Tuning a helical minibinder against a phage protein

The starting design was a 73-residue minibinder, modelled with its second helix lying along the surface of a phage protein.

Target: MINFDVQKELGYYSDEEAAGPIEMHHIVYRSHGGVDHFYSKIALPAGFHKGNRGPHLNKKTDKALKEAMQKELFAAFQEFATYDINAILTILQPENKRSREKICRQMEKTKNIAGEYKAEDIVRTLMGGRLH

Starting binder: MLSEEERERLLREIDEFYERLRAANLSEAALFRVMRLLAMAYVYLYYREGEKALEYFEQAERAFEEAVRRPRR

Modelled complex:
């Protein structure tokens, strides 16, 4: 889950927006190549999540969350220029075997001659194939 | 440079710490901070950089103890 304070960055919730249970929003939709890992989601109250300021109905909110996720991913992959697949999986902590396998398949297309992955290519892949 | 035995022992200590971390009821911000440090400890240990791994693990332990002592919402 990314470290992004929605109320600090996007303004306080209204009573309606704060209502309902907490929902986990997938920042990169699974239909766009999103995978379940430590950085893939943010907890949002249901009223905000599905409301007019939420990421589904508001492009500015969606963009802000994607930019925040991308920033967190670059920070997570800043220590080395390239990573092998085991290091990538260790950093991401995929939620299950299916997510782990999907990450491996997605990354394979970007592998360099040495069998390693450049930090930017890793982040681009996790962001659904493009940087935001 | 750690021996293989020392590396295996440190890995077990980190795994045991991870279980304590999962069991703690930390705020999301505190959990995020500790998990980032712990992930780097694992990565450095995987690359056999034992001193760096220990530095990150010790930072994760300190962050965890601070969070447990003064939990935040």
């Amino acid at each position: 889950m990314i470290n992004f304070d929605v109320q600090k960055e996007l303004g306080y919730y209204s009573d309606e927006e704060a209502a309902g249970p907490i929902e986990m929003h997938h920042i990169v939709y699974r239909s766009h190549g999103g995978v379940d890992h430590f950085y893939s989601k943010i907890a949002l109250p249901a009223g905000f999540h599905k409301g007019n300021r939420g990421p589904h109905l508001n492009k500015k909110t969606d963009k802000a969350l994607k930019e925040a996720m991308q920033k967190e991913l670059f920070a997570a992959f800043q220590e080395f220029a390239t990573y092998d697949i085991n290091a990538i999986l260790t950093i991401l902590q995929p939620e299950n075997k299916r997510s782990r396998e999907k990450i491996c398949r997605q990354m394979e297309k970007t592998k360099n001659i040495a069998g390693e992955y450049k930090a930017e290519d890793i982040v681009r892949t996790l962001m659904g194939g493009r940087l935001h | 440079m750690l021996s293989e035995e020392e590396r295996e022992r440190l890995l077990r200590e980190i795994d045991e710490f991870y279980e304590r971390l999962r069991a703690a009821n930390l705020s999301e911000a505190a959990l995020f901070r500790v998990m980032r440090l712990l992930a780097m400890a694992y990565v450095y240990l995987y690359y056999r950089e034992g001193e760096k791994a220990l530095e990150y693990f010790e930072q994760a332990e300190r962050a965890f103890e601070e969070a447990v002592r003064r939990p935040r919402r």

At one end of that helix, binder residues Glu28, Phe32 and Met35 covered a patch formed by the target's N-terminus, Phe38 and Tyr39. Binder Arg36 made a salt bridge with target Glu72. Further along, binder Met40, Tyr42, Val43, Tyr44, Tyr46 and Tyr47 met the target between Glu79 and Ile91.

All the structures and binding changes described here came from computation, and none was measured. Each candidate carried one substitution and was compared with the baseline, the best design up to that point.

1. E28S shortened binder Glu28, which had rested against target Met1. With this substitution, the target was predicted to be held more tightly, and the candidate became the baseline. Ser28 lay against target Asn3 and hydrogen bonded to its backbone. Binder Arg36 also gained contact with target Ala75 and Ala76, while binder Tyr47 lost a hydrogen bond to the backbone of target Asp84. A small polar side chain probably let this end of the helix settle closer.

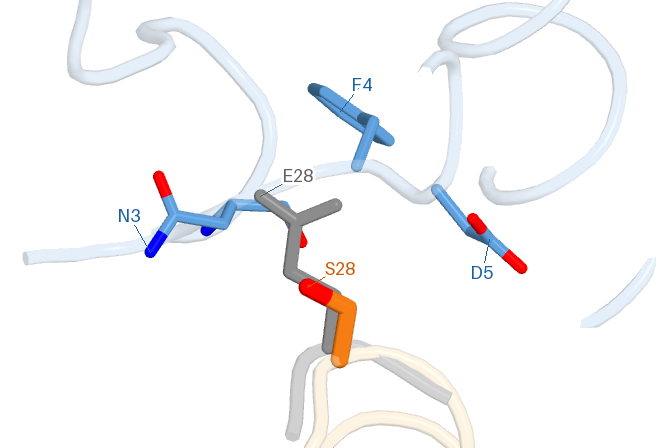
E28S near target Asn3, Phe4 and Asp5, with the old binder laid onto the new pose; close-ups show the old side chain in gray, the new one in orange and target residues in blue. Here and below, any dashes link polar atoms that lie close in one sampled model; the description keeps to bonds found in a majority of the models.

2. M35Q put an amide in place of binder Met35, which touched target Phe38 and Gln93. The change hurt predicted binding and was dropped. The candidate could not be placed reliably on the target, so its contacts were unknown. Glutamine is about as long as methionine, but its polar tip may have been a poorer partner for an aromatic ring.

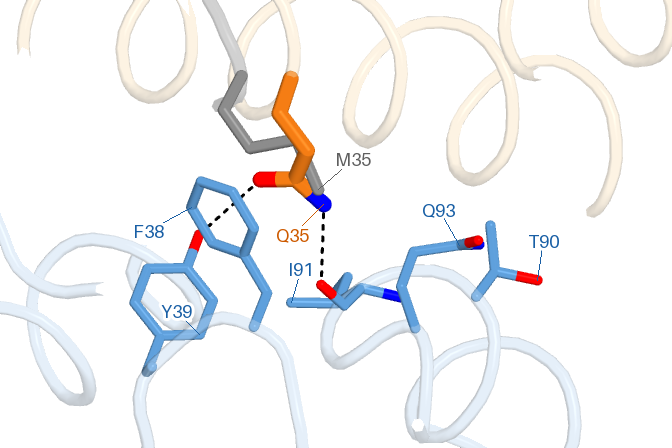
M35Q with target Phe38, Tyr39, Thr90, Ile91 and Gln93.

3. A39L enlarged binder Ala39, a neighbor of target Ile91. The computed effect was about neutral, and alanine stayed. Leu39 reached target Gln93 instead. Binder Tyr46 and Tyr47 gained hydrogen bonds to target Asp84, but the contacts of binder Leu31, Arg36 and Met40 with target Phe38, Ala76 and Ile91, respectively, disappeared. The gains and losses seem to have cancelled.

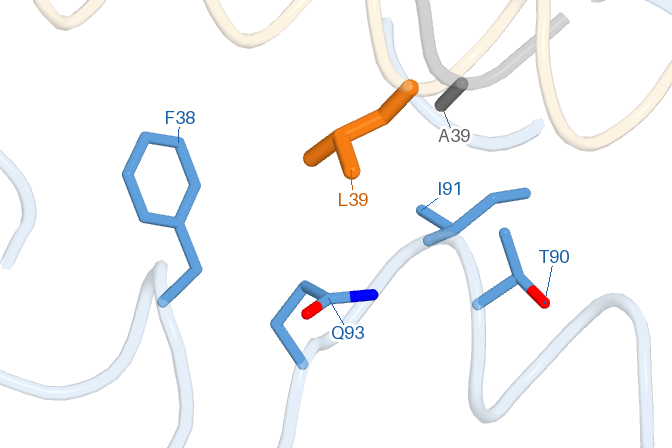
A39L with target Phe38, Thr90, Ile91 and Gln93.

4. M35R brought a positive charge to the spot where binder Met35 met target Phe38 and Gln93. Predicted affinity worsened, so the baseline stood. No dependable pose emerged. Arginine is long and flexible, but its charged head is costly to shield from water and may have fitted poorly beside the phenylalanine.

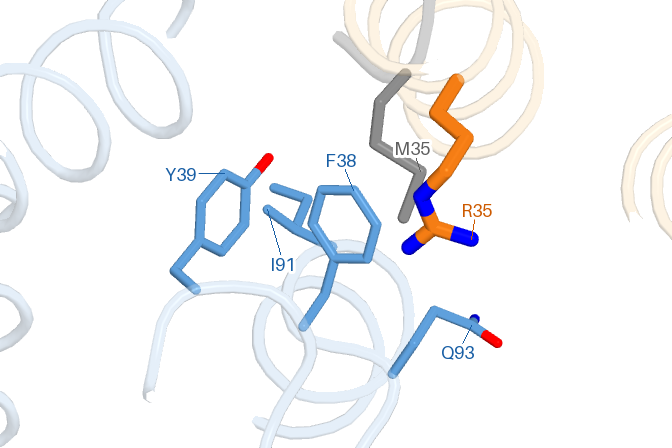
M35R with target Phe38, Tyr39, Ile91 and Gln93.

5. Y44R replaced binder Tyr44, which hydrogen bonded to target Glu79 and lay against both that residue and Phe80. In the model, this candidate held the target much more weakly and was set aside. Its placement was uncertain. Arginine could in principle pair with the glutamate, but a complementary charge apparently could not replace the ring and its hydroxyl.

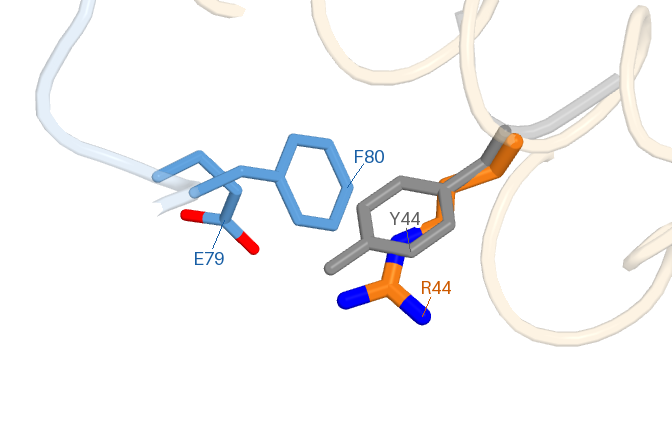
Y44R beside target Glu79 and Phe80, with the variant laid onto the earlier design's pose.

6. Y44L exchanged the same binder tyrosine, with its contacts to target Glu79 and Phe80, for an aliphatic side chain. This did great harm to predicted binding and was not kept. Again there was no trustworthy pose. Leucine has neither a flat face nor a hydrogen bond donor in its side chain, which suggested that hydrophobicity alone was not enough.

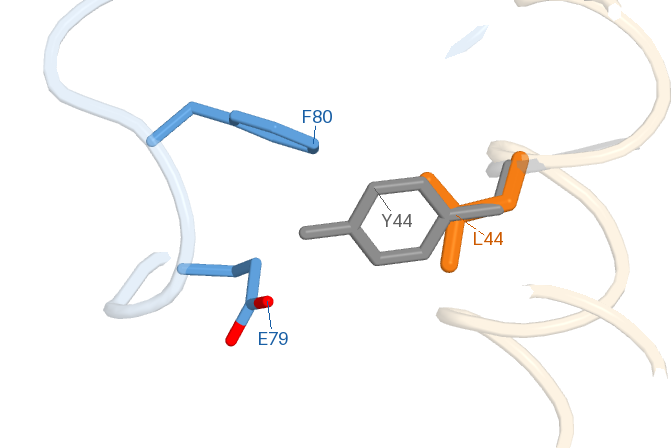
Y44L beside target Glu79 and Phe80, with the variant laid onto the earlier design's pose.

7. Y44N put a short amide where binder Tyr44 spanned target Glu79 and Phe80. The prediction was unfavorable, though less so than for arginine or leucine, and tyrosine remained. The binding arrangement was unresolved. Asparagine can donate a hydrogen bond but has far less reach. Taken together, the variants suggested that this site needed both a broad ring and a donor at its tip.

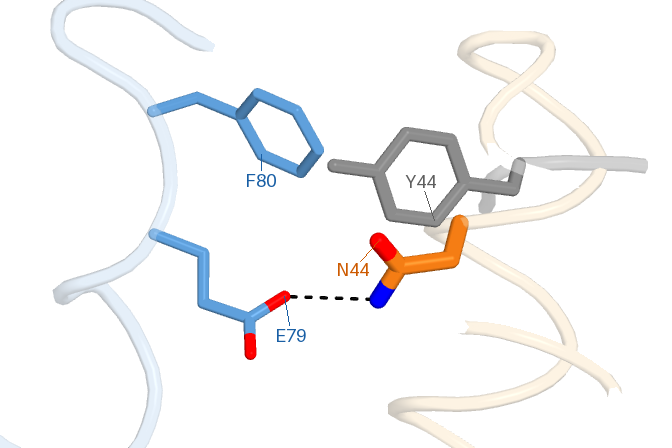
Y44N with target Glu79 and Phe80.

8. Y47F removed the hydroxyl from binder Tyr47, whose only steady contact in the baseline was with target Phe80. Computed affinity fell sharply, and the candidate was discarded without yielding a reliable pose. The baseline's contacts did not explain this, since the ring was retained. The hydroxyl had bonded to the backbone of target Asp84 in the starting design, however, so it may still have mattered there.

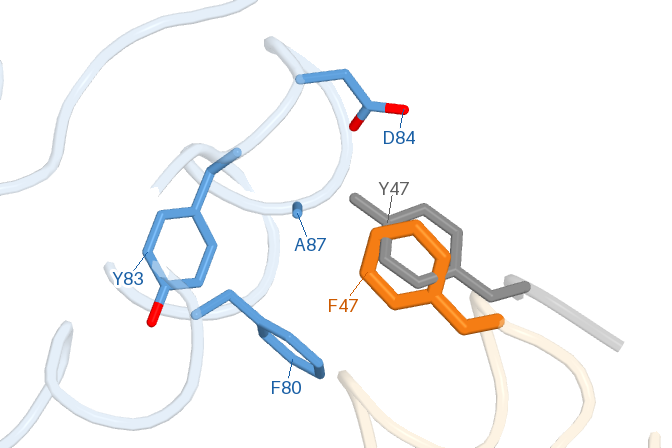
Y47F with target Phe80, Tyr83, Asp84 and Ala87.

9. F32L trimmed binder Phe32, which sat against target Phe38, Tyr39 and Glu72. The model expected a weaker grip on the target, so the baseline was unchanged. It could not settle on a position for the binder. Leucine probably gave up some of the ring's contact area while offering nothing to the nearby glutamate.

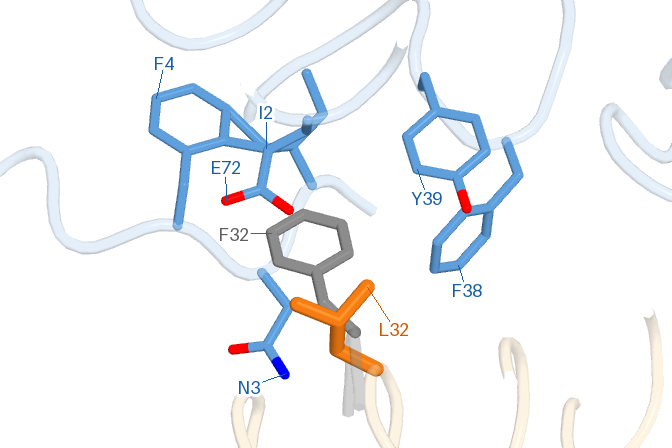
F32L with target Ile2, Asn3, Phe4, Phe38, Tyr39 and Glu72.

10. R36I replaced binder Arg36, which formed a salt bridge with target Glu72 and ran alongside Ala75 and Ala76. The change badly hurt modelled binding and was left behind. The pose was too uncertain to read. Short, branched and uncharged, isoleucine could not pair with the glutamate and probably lacked the reach to cover the alanines.

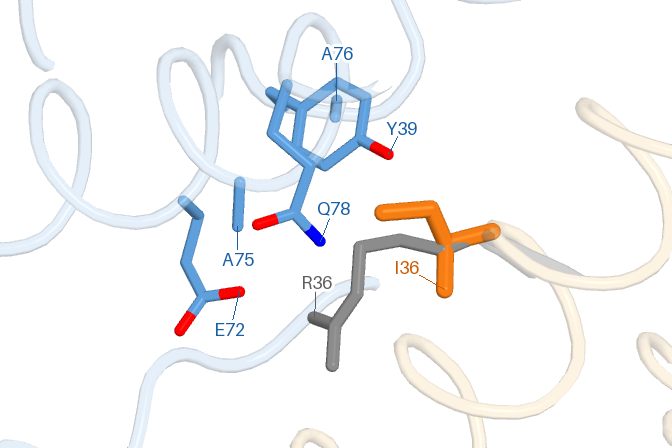
R36I near target Tyr39, Glu72, Ala75, Ala76 and Gln78, with the variant laid onto the earlier design's pose.

11. Y56R altered the binder's third helix, where Tyr56 hydrogen bonded to target Glu79. The computed effect was unfavorable, and the tyrosine was retained. No clear pose was found. As at binder position 44, arginine did not stand in for a tyrosine facing this glutamate, perhaps because a rigid ring presents its donor more precisely.

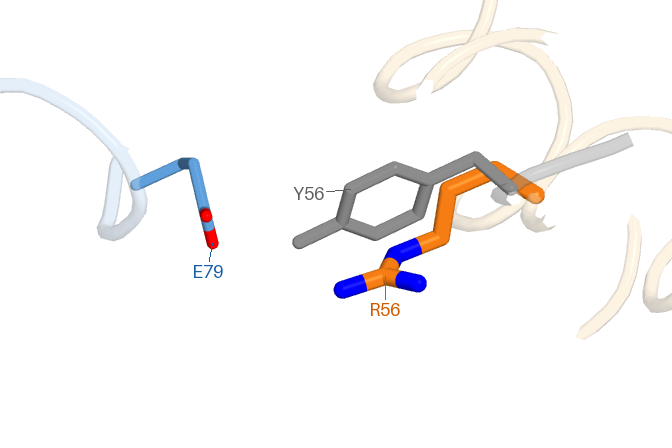
Y56R with target Glu79.

12. F32K placed a lysine where binder Phe32 touched target Phe38, Tyr39 and Glu72. Predicted affinity improved greatly, and this became the baseline, carrying Ser28 with it. Lys32 kept contact with target Phe38 and Glu72, gave up Tyr39 and formed a salt bridge with Glu72. Binder Tyr18, on the first helix, also gained a hydrogen bond to target Gln93. Lysine likely suited this mixed patch because its carbon chain could lie on the ring while its amine reached the acid, a pairing unavailable to phenylalanine or leucine.

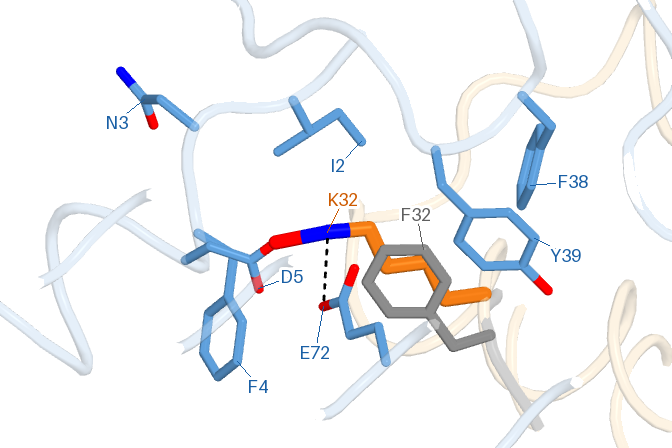
F32K with target Ile2, Asn3, Phe4, Asp5, Phe38, Tyr39 and Glu72.

13. Y46T shrank binder Tyr46, which leaned on target Asn86 and hydrogen bonded to it. The target was predicted to be held far more weakly, and the substitution was dropped. Thr46 made no lasting contact with the target. Binder Val43 lost target Thr90 and binder Tyr18 lost its bond to target Gln93, although binder Arg22 and Met35 picked up contacts with that glutamine. Threonine was probably too short to reach the target, and its lower helix propensity may have unsettled its neighbors.

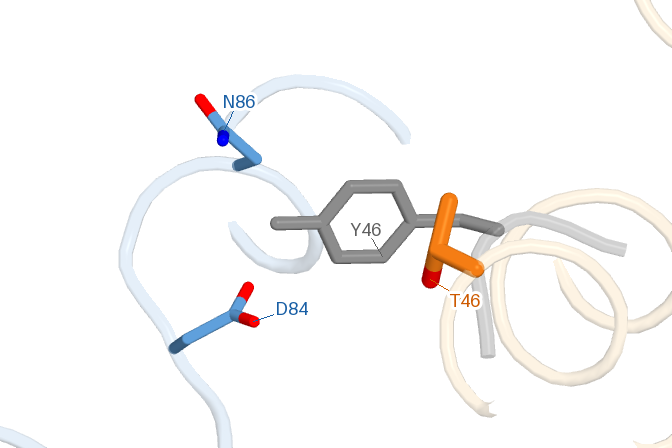
Y46T with target Asp84 and Asn86.

14. V43I added a carbon to binder Val43, which nestled among target Phe80, Ala87, Thr90 and Ile91. The change helped predicted binding and joined Ser28 and Lys32 in the baseline. Ile43 touched the same residues, probably filling this largely nonpolar pocket more completely. Binder Tyr47 gained a hydrogen bond to target Asp84, while binder Tyr46 lost its contacts with target Asn86, suggesting that the Asn86 interaction was not itself essential.

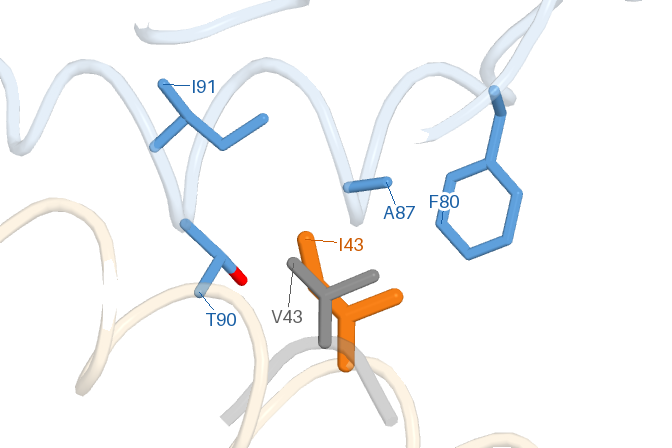
V43I with target Phe80, Ala87, Thr90 and Ile91.

15. Y47R replaced binder Tyr47, which now both rested on target Phe80 and hydrogen bonded to Asp84. The prediction was strongly unfavorable, and tyrosine stayed. Arg47 still touched Phe80 but made no bond to Asp84, despite their opposite charges. Binder Arg36 also lost contact with target Ala75, and binder Tyr56 no longer lay snugly against target Glu79. Alongside Y47F, this implied that the ring and hydroxyl were needed together.

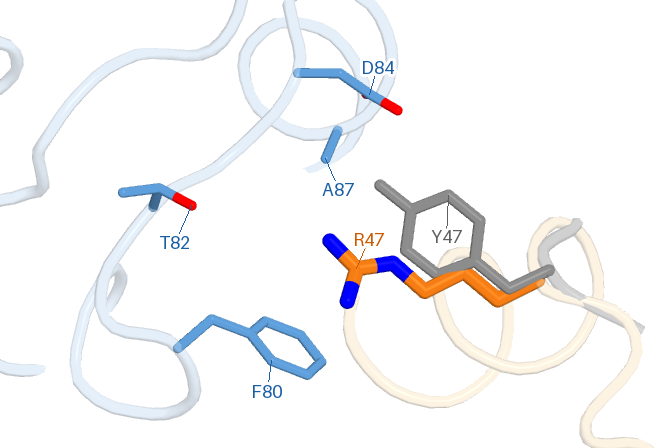
Y47R with target Phe80, Thr82, Asp84 and Ala87.

16. A29P changed binder Ala29, a residue early in the second helix with no persistent target contact. Modelled affinity dropped steeply, and the candidate was not carried forward. It had no reliable pose, and there was no lost side-chain contact to blame. Proline restricts the backbone and lacks an amide hydrogen, so it may have distorted the stretch bearing binder Ser28 and Lys32.

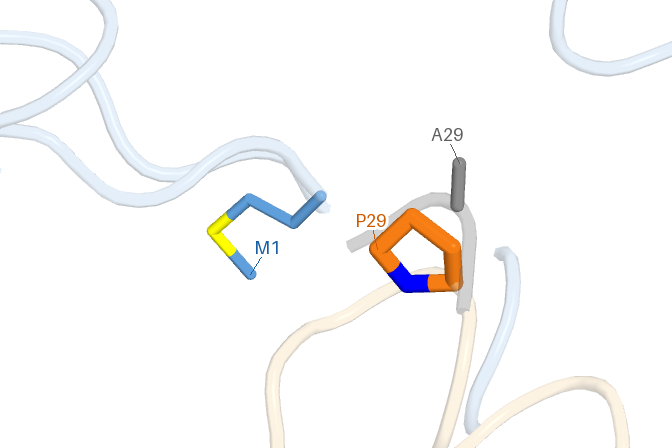
A29P with target Met1.

17. M35L swapped binder Met35, by now touching only target Phe38, for another hydrophobic residue. The model expected a much weaker hold on the target, so methionine remained. The binder's placement was again uncertain. With glutamine and arginine also faring worse, albeit on an earlier baseline, the site seemed to favor a side chain that was both nonpolar and unbranched.

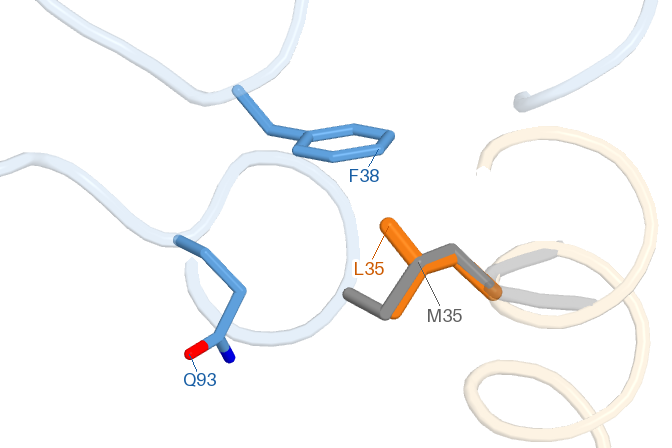
M35L near target Phe38 and Gln93, with the variant laid onto the earlier design's pose.

The best design overall was candidate 14, which combined E28S, F32K and V43I. It was predicted to bind far better than the starting design, and its interface was modelled with confidence.

Final binder: MLSEEERERLLREIDEFYERLRAANLSSAALKRVMRLLAMAYIYLYYREGEKALEYFEQAERAFEEAVRRPRR

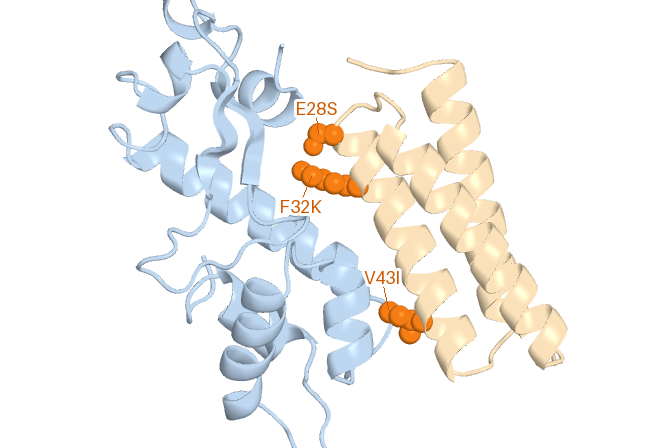
The final complex, with the target in pale blue, the binder in pale orange and the side chains that differ from the start as orange spheres.

Against this target, the predictions favored a helix pairing nonpolar contact with well-placed polar tips. Around target Phe38 and Glu72, they preferred lysine at binder position 32 for its chain and charge, and flexible methionine at 35, with Leu31 also touching the ring. Arginine was preferred over isoleucine at 36, although in the final model it lay along target Ala75 and Ala76 and the salt bridge belonged to Lys32. Serine beat glutamate at 28, even though its contact with target Asn3 did not persist.

Further along, the predictions favored isoleucine at binder position 43 for the pocket of target Phe80, Ala87, Thr90 and Ile91, flanked by binder Ala39, Met40 and Tyr42. They favored tyrosines at 44 and 56 for target Glu79, and at 47 for target Phe80 and Asp84. Binder Tyr18 added a hydrogen bond to target Gln93, though it was never varied.

The changes to avoid, by these predictions, were replacing those tyrosines at 44, 47 and 56, even with an arginine facing an acid, along with shrinking Tyr46 to threonine, putting polar or branched residues at 35, and introducing proline at 29. Extra bulk at 39 brought no predicted benefit.